A binder must repay the cost of stripping water from every surface it covers. On this DUF2294 family protein from an Anaerolineales bacterium, that means handling a mixed site, where small aliphatic side chains on helices adjoin loops with exposed backbone and charged groups.

Target sequence: MGDELVLADDVLTAVAADVLSAWQRNHGTENGRAHTVVGPEEIVVVIEDAFSRGELALAAQQPDDPLFARYVQQLLQHVCTEQRARLAVATGRPVVSTGVTTDPAAGWAICFFKLGKR

Starting nanobody sequence: QVQLQESGGGLVQAGGSLRLSCAASGGTSNINAMAWFRQAPGKAREFAAGIWWDDGDTDYEDSVKGRFTISRDNAKNTMYLQMNSLKPEDTAVYYCAANVKIYDDDGDLVKQSLYWGKGTQVTVSS

Structure prediction before any mutation:
Amino acid sequence: MGDELVLADDVLTAVAADVLSAWQRNHGTENGRAHTVVGPEEIVVVIEDAFSRGELALAAQQPDDPLFARYVQQLLQHVCTEQRARLAVATGRPVVSTGVTTDPAAGWAICFFKLGKR
Amino acid sequence: QVQLQESGGGLVQAGGSLRLSCAASGGTSNINAMAWFRQAPGKAREFAAGIWWDDGDTDYEDSVKGRFTISRDNAKNTMYLQMNSLKPEDTAVYYCAANVKIYDDDGDLVKQSLYWGKGTQVTVSS
Repeated sequence: MGDELVLADDVLTAVAADVLSAWQRNHGTENGRAHTVVGPEEIVVVIEDAFSRGELALAAQQPDDPLFARYVQQLLQHVCTEQRARLAVATGRPVVSTGVTTDPAAGWAICFFKLGKR
Repeated sequence: QVQLQESGGGLVQAGGSLRLSCAASGGTSNINAMAWFRQAPGKAREFAAGIWWDDGDTDYEDSVKGRFTISRDNAKNTMYLQMNSLKPEDTAVYYCAANVKIYDDDGDLVKQSLYWGKGTQVTVSS
């Protein structure tokens, strides 16, 4: 039996805002909104409207070309990895792994954080 | 609840040193981790260094590794940041943050909250 992950609402809001801001800085856009989903040992940040109009058009023009999808996924992985220490302080648990997924055609991006025990 | 007070900021020339302190009061037996964040003008608040309160294990943002040292004194409920070899890009408001476990009257964990200090200005001139 480990401690259940229970976070205050303002922590959840801050985590989403931090990830969104980092995505916007590294990605070069002001688009998007984000929210945090909390599991027993997981934090998931969902970024909606994560891509610019030009990026959506590029993705639509080349649906079978993985280059853009790979680029945005690598960029999001970088962003997600940079948030580990900040999330550890915010959640009170170390981040032991990270993962990402994107769907540019649908306009969303997701950062996944697996939390450990202290 | 937990209150955090930073001190030690000021004006220093590049290459110089400063030592920041963050004193915690109220509810401090439940502190899990503490950290320093910094916010440069026109930028988002960013993590600089953190320390786990129970064993003193530390983490640093890459741009400060080797120049900054975070430490704690559990008896005084105080965290420190020794900042050496300061650069103009270290200019920022430095905020203390604490992750605190919140328990109800029955002793059950209710949530974890993040508390912030008011910040202390560090200015590094060339």

Numbering runs sequentially along each chain and follows no antibody scheme. Nothing here has been assayed: all structures and effects on binding are computed predictions. Each variant is built from and compared with the parent sequence, the best design up to that point.

## Variant 1: W52L

W52L, in the binder's CDR2, underperforms in silico by a wide margin. In the parent, W52 lies against target A88 at the end of a helix and the loop residues G92, R93, P94 and R118. With leucine, no reliable binding pose emerges. A small branched side chain probably cannot cover the ground spanned by a broad, flat indole.

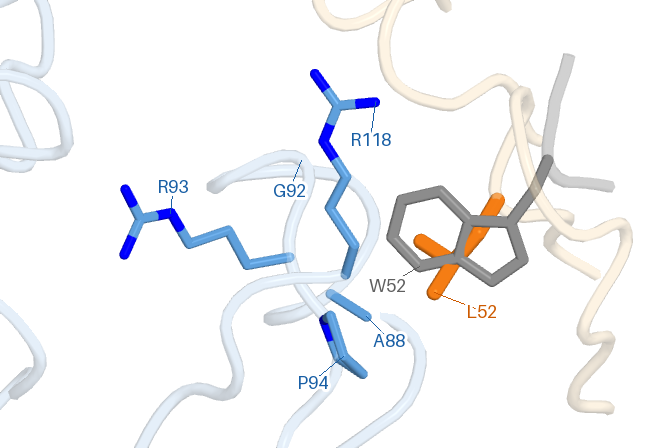
W52L beside target A88, G92, R93, P94 and R118, with the old side chain gray, the new one orange and the target's residues blue. In every panel, a dashed line is a polar contact in that particular model; a bond that most other predictions lack is treated as absent in the text.

## Variant 2: W52D

By the score, W52D is far inferior to the parent sequence, and its placement on the target is uncertain. Aspartate might seem a natural partner for target R93 and R118, but it gives up the ring's packing surface and crowds another negative charge beside binder D54 and D55.

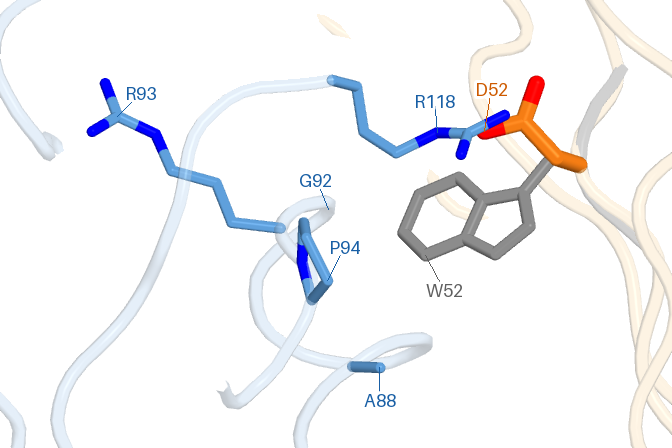
W52D laid onto the parent's pose, near target A88, G92, R93, P94 and R118.

## Variant 3: W52L, N99L, L114F

Combining W52L with N99L and L114F in CDR3 gives a variant that underperforms heavily in silico. In the parent, N99 hydrogen-bonds to the backbone of target V89 and A90, which a leucine side chain cannot do, and L114 rests on A90. No dependable pose remains. Since W52L alone has a similar effect, little can be concluded about the other replacements.

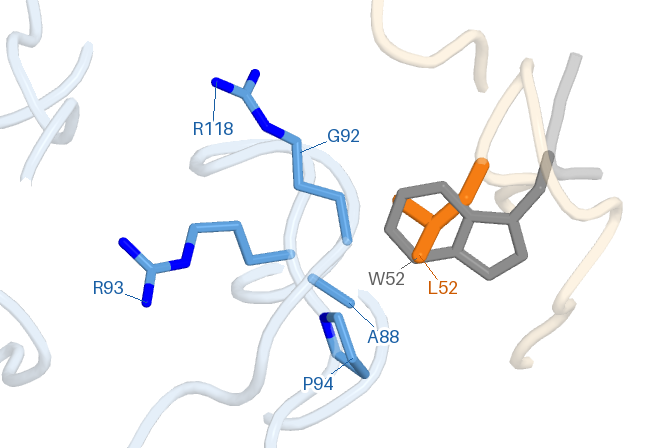
The W52L replacement of this variant, with target A88, G92, R93, P94 and R118.

## Variant 4: Q112I

The CDR3 replacement Q112I is much inferior by the score. Binder Q112 pairs its main chain with that of target V6 and A8 and also hydrogen-bonds to the backbone of T91. Isoleucine has no polar side chain to offer, and the complex is no longer modelled with confidence. The T91 bond may matter in this parent, though without a pose the cause stays open.

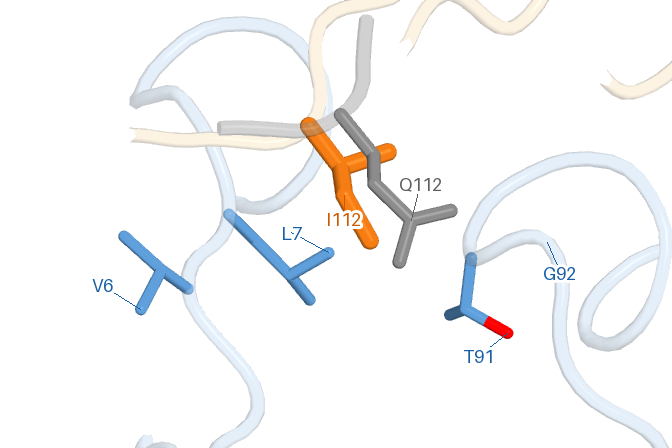
Q112I beside target V6, L7, T91 and G92.

## Variant 5: D55Y, L109F, S113E

Together, D55Y in CDR2 and L109F and S113E in CDR3 underperform severely in silico. Tyrosine cannot keep the salt bridge from D55 to target R118. In the parent, L109 only grazes target E4, and S113 brushes A8 and V11. Losing the charge pair is a plausible cost, but the variant has no settled pose and the effects cannot be separated.

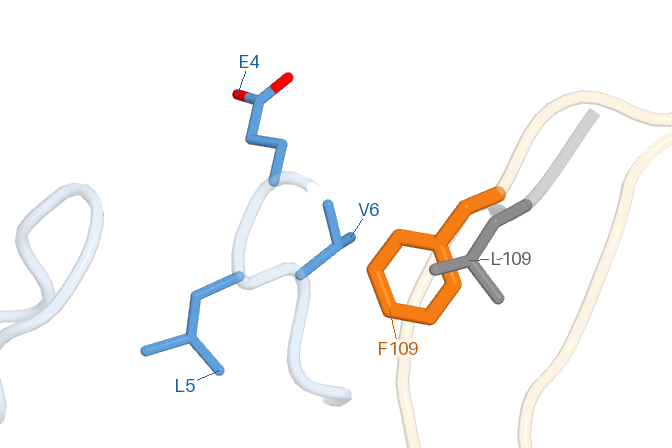
L109F laid onto the parent's pose, near target E4, L5 and V6.

## Variant 6: Q112F

With Q112F, the design is far inferior by the score. The parent's hydrogen bonds to target V6, A8 and T91 give way to an uncertain pose. A rigid phenyl ring may be hard to accommodate where the two main chains come so close.

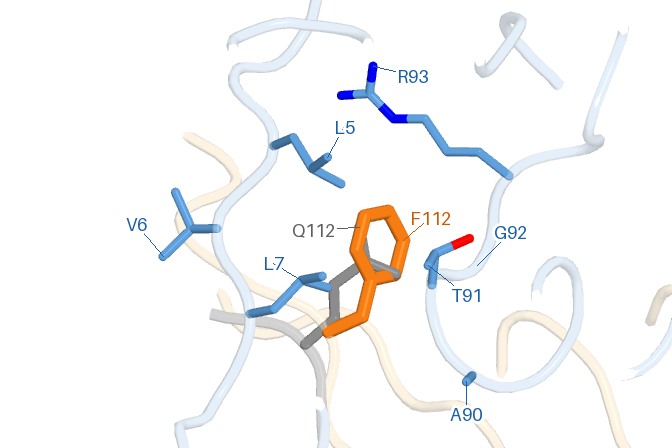
Q112F laid onto the parent's pose, amid target L5, V6, L7 and A90 through R93.

## Variant 7: Q112E

Q112E underperforms the parent sequence greatly in silico and yields no trustworthy pose. Glutamate keeps the shape of glutamine but trades a hydrogen-bond donor for a negative charge. That charge would probably be poorly compensated near target L7 and the backbone of T91.

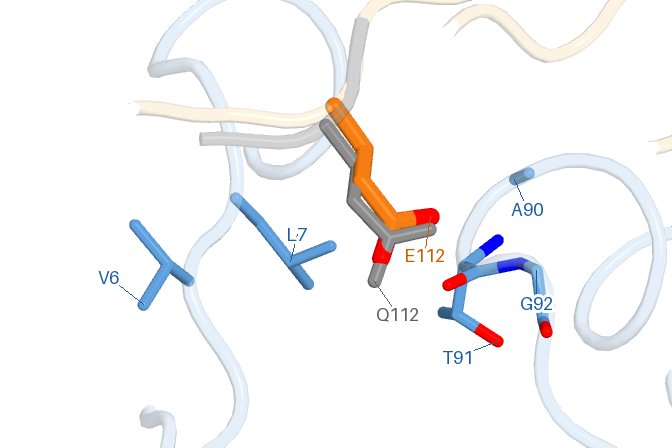
Q112E beside target V6, L7, A90, T91 and G92.

## Variant 8: D55E, D57S, K111R

The variant carrying D55E and D57S in CDR2 and K111R in CDR3 is markedly inferior by the score. In the parent, D55 pairs with target R118, D57 lies at that arginine's fringe, and K111 packs against target V6 and A8. Two replacements preserve charge, yet the variant cannot be placed reliably. The contacts do not reveal which change is responsible.

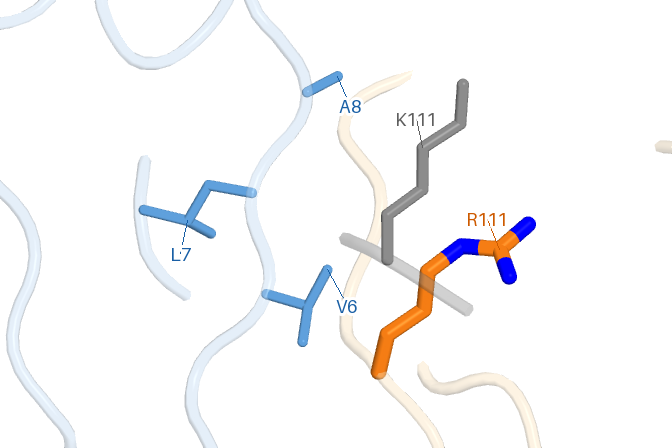
K111R beside target V6, L7 and A8.

## Variant 9: D55N

On its own, D55N underperforms in silico. The salt bridge to target R118 becomes a neutral hydrogen bond, and a new contact between binder L109 and target D3 does not make up the difference. Because asparagine and aspartate are so alike in shape, the comparison suggests that the charge itself contributes to predicted binding.

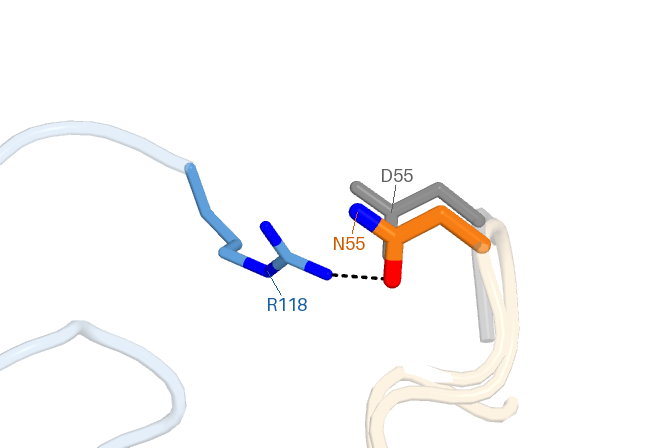
D55N beside target R118.

## Variant 10: L114V

L114V, in CDR3, outperforms the parent sequence in silico. Leucine packs against target A90, whereas valine meets both A90 and V11. Contacts shift elsewhere too: binder F37 gains target V89, N99 gains G92 and Q112 gains L7, while F47 loses R86 and K111 eases away from V6. The shorter side chain appears to let the binder seat itself more snugly against the helices. V114 is carried forward.

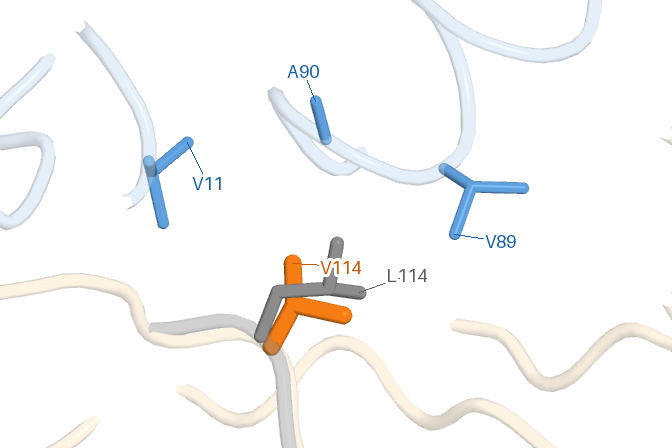
L114V beside target V11, V89 and A90.

## Variant 11: V110I, K111V, Q112I

The consecutive CDR3 replacements V110I, K111V and Q112I are together superior by the score. Position 110 still only skims target V6, but V111 packs against L7 and A8, where lysine had only glancing contact with V6 and A8. I112 keeps the main-chain pairing with V6 and A8 and the packing on L7. Its bond to T91 is gone, as is the bond from binder N32, in CDR1, to the backbone of target G92.

Beta-branched residues favor an extended backbone, which may suit this strand-like pairing, though no single replacement can take the credit. Q112I was strongly unfavorable alone in the starting design, so its effect evidently depends on its neighbors, and the T91 bond is dispensable here. All three replacements enter the parent sequence.

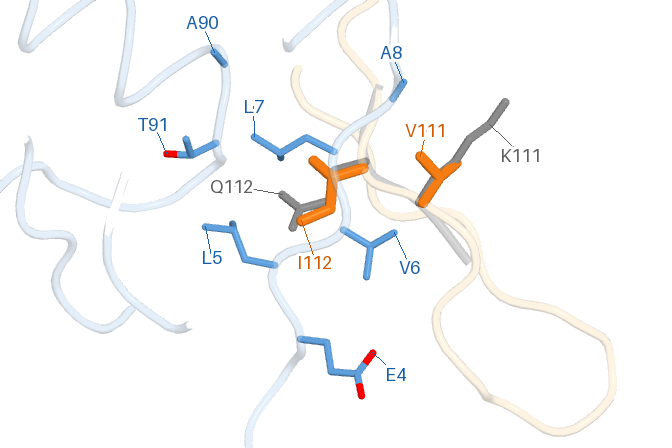
Q112I and K111V beside target E4 through A8, A90 and T91.

## Variant 12: K101R, I110V, S113R

Adding K101R, I110V and S113R to CDR3 produces a variant that underperforms in silico. Binder K101, paired with target D3 at the start, has no persistent partner in this parent, and arginine finds none. Position 110 remains marginal. R113 packs on target A8 and forms a salt bridge with D10, where serine made only slight contact, and binder N32 regains its bond to G92. These apparent gains leave the outcome unexplained.

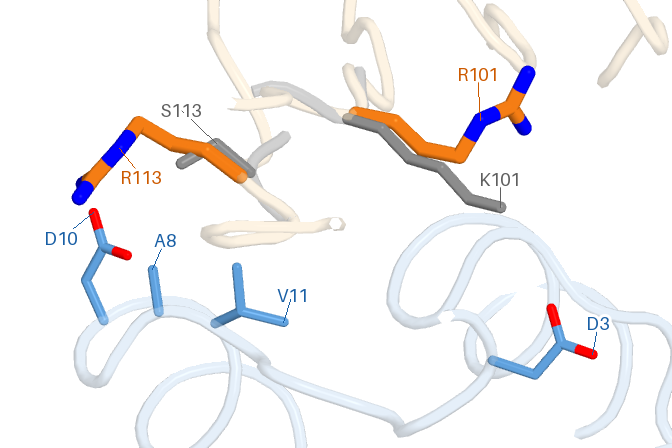
S113R and K101R with target D3, A8, D10 and V11.

## Variant 13: N99S

By the score, N99S is greatly inferior. N99, in CDR3, hydrogen-bonds to the backbone of target V89 and A90 and packs against G92, whereas the serine variant has no well-defined pose. The last turn of a helix exposes carbonyl oxygens that lack helical partners. An asparagine amide can satisfy them, and serine is probably too short to do the same.

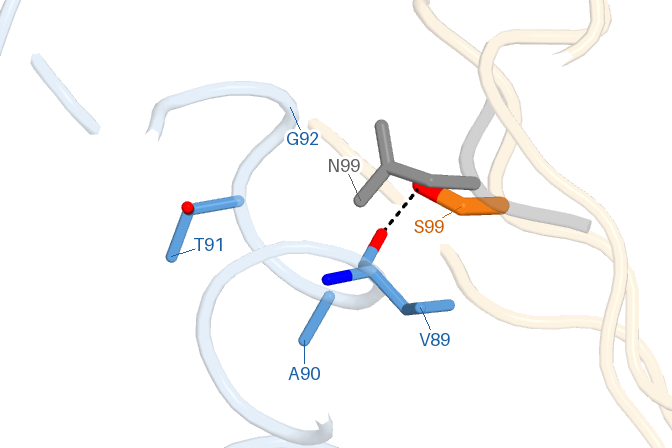
N99S beside target V89, A90, T91 and G92.

## Variant 14: W52F

W52F underperforms the parent sequence in silico. The phenyl ring retains target R93, P94 and R118 but no longer reaches A88 or G92. Read alongside the leucine and aspartate variants, this suggests that an aromatic face does part of the job and that the larger indole is needed to span both helix and loop.

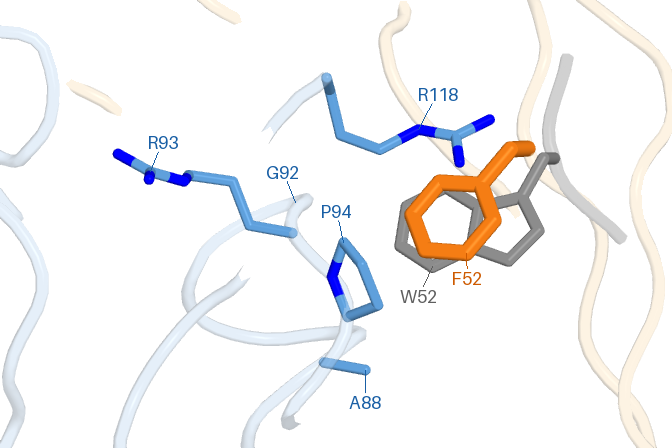
W52F beside target A88, G92, R93, P94 and R118.

## Variant 15: D59F

D59F, in CDR2, is superior to the parent sequence by the score. Aspartate has no lasting target contact, while phenylalanine covers target A85, A88 and V89, and binder A35 now packs against V89 as well. These small side chains form a nonpolar helix face with little to offer a carboxylate, so burying it under a ring is the likely benefit. F59 is retained.

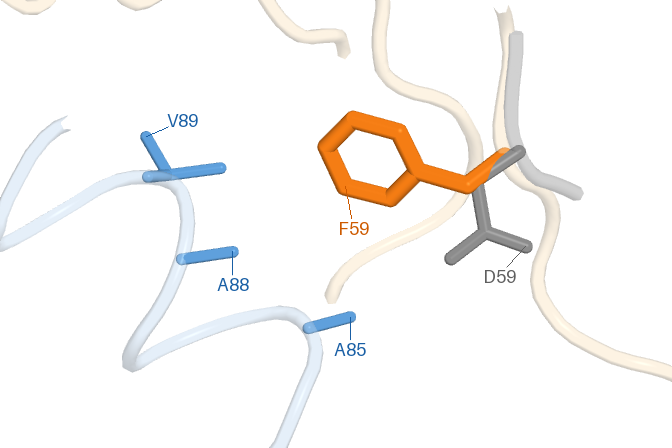
D59F beside target A85, A88 and V89.

## Variant 16: A35T

The CDR1 replacement A35T underperforms sharply in silico, leaving the pose in doubt. The methyl group of A35 sits against target V89, which binder F59 and the framework residue F37 also touch. There is probably too little room for a branched side chain, and no obvious partner for its hydroxyl.

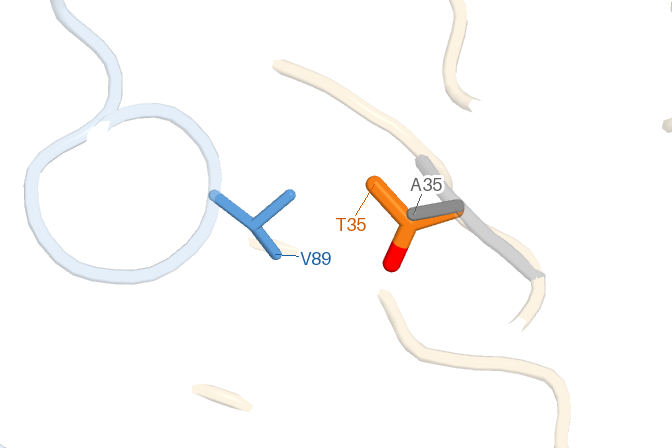
A35T laid onto the parent's pose, beside target V89.

## Variant 17: V111I, I112T, S113D

Taken together, V111I, I112T and S113D in CDR3 are far inferior by the score. In the parent, V111 and I112 pack on target L7, I112 pairs with the backbone of V6 and A8, and S113 lightly touches A8, D10 and V11. No reliable pose survives. Threonine offers less nonpolar surface and aspartate may repel D10, but neither effect is isolated. Beta-branching at 111 and 112, which this variant keeps, is evidently not enough.

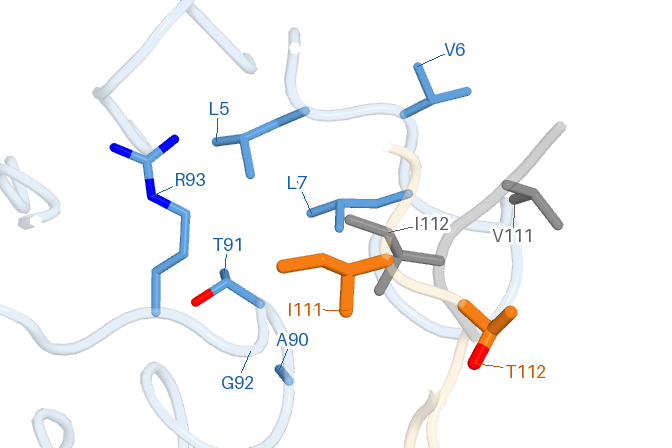
I112T and V111I laid onto the parent's pose, near target L5 through L7 and A90 through R93.

## What the target asks of a binder

The best design is variant 15, which carries D59F, V110I, K111V, Q112I and L114V. It far outperforms the starting design in silico, and its interface is predicted with confidence.

Final sequence: QVQLQESGGGLVQAGGSLRLSCAASGGTSNINAMAWFRQAPGKAREFAAGIWWDDGDTFYEDSVKGRFTISRDNAKNTMYLQMNSLKPEDTAVYYCAANVKIYDDDGDLIVISVYWGKGTQVTVSS

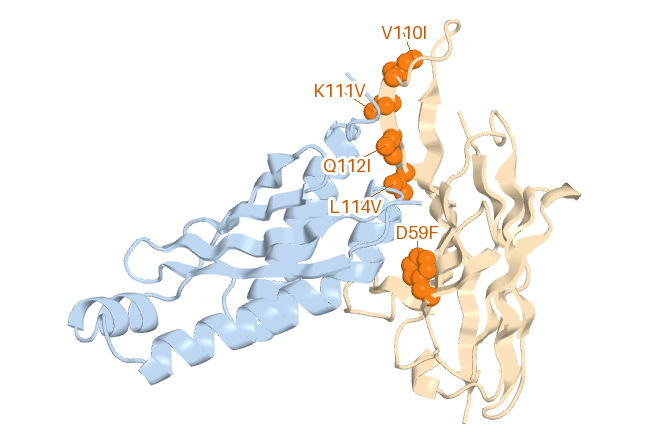
The final complex, with the target pale blue, the binder pale orange and the side chains that differ from the start as orange spheres.

The predictions favor nonpolar cover for the target's A85, A88 and V89: phenylalanine at binder position 59, supported by framework F37 and F47 and a small alanine at 35. Where that helix ends, they favor asparagine at 99 for the exposed backbone and tryptophan at 52 to reach across to the following loop. The target's arginines meet acidic partners, with binder D54 and D55 at R118 and framework E46 at R86, which also bonds to the backbone of binder R45.

Along the target's N-terminal stretch, the predictions favor main-chain pairing from binder position 112, aliphatic packing from V111 and I112 in combination with their neighbors, and a compact valine at 114 against target V11 and A90. They disfavor shrinking W52 or N99, neutralizing D55, enlarging A35 to threonine and, in the starting design, replacing Q112 alone with isoleucine, phenylalanine or glutamate.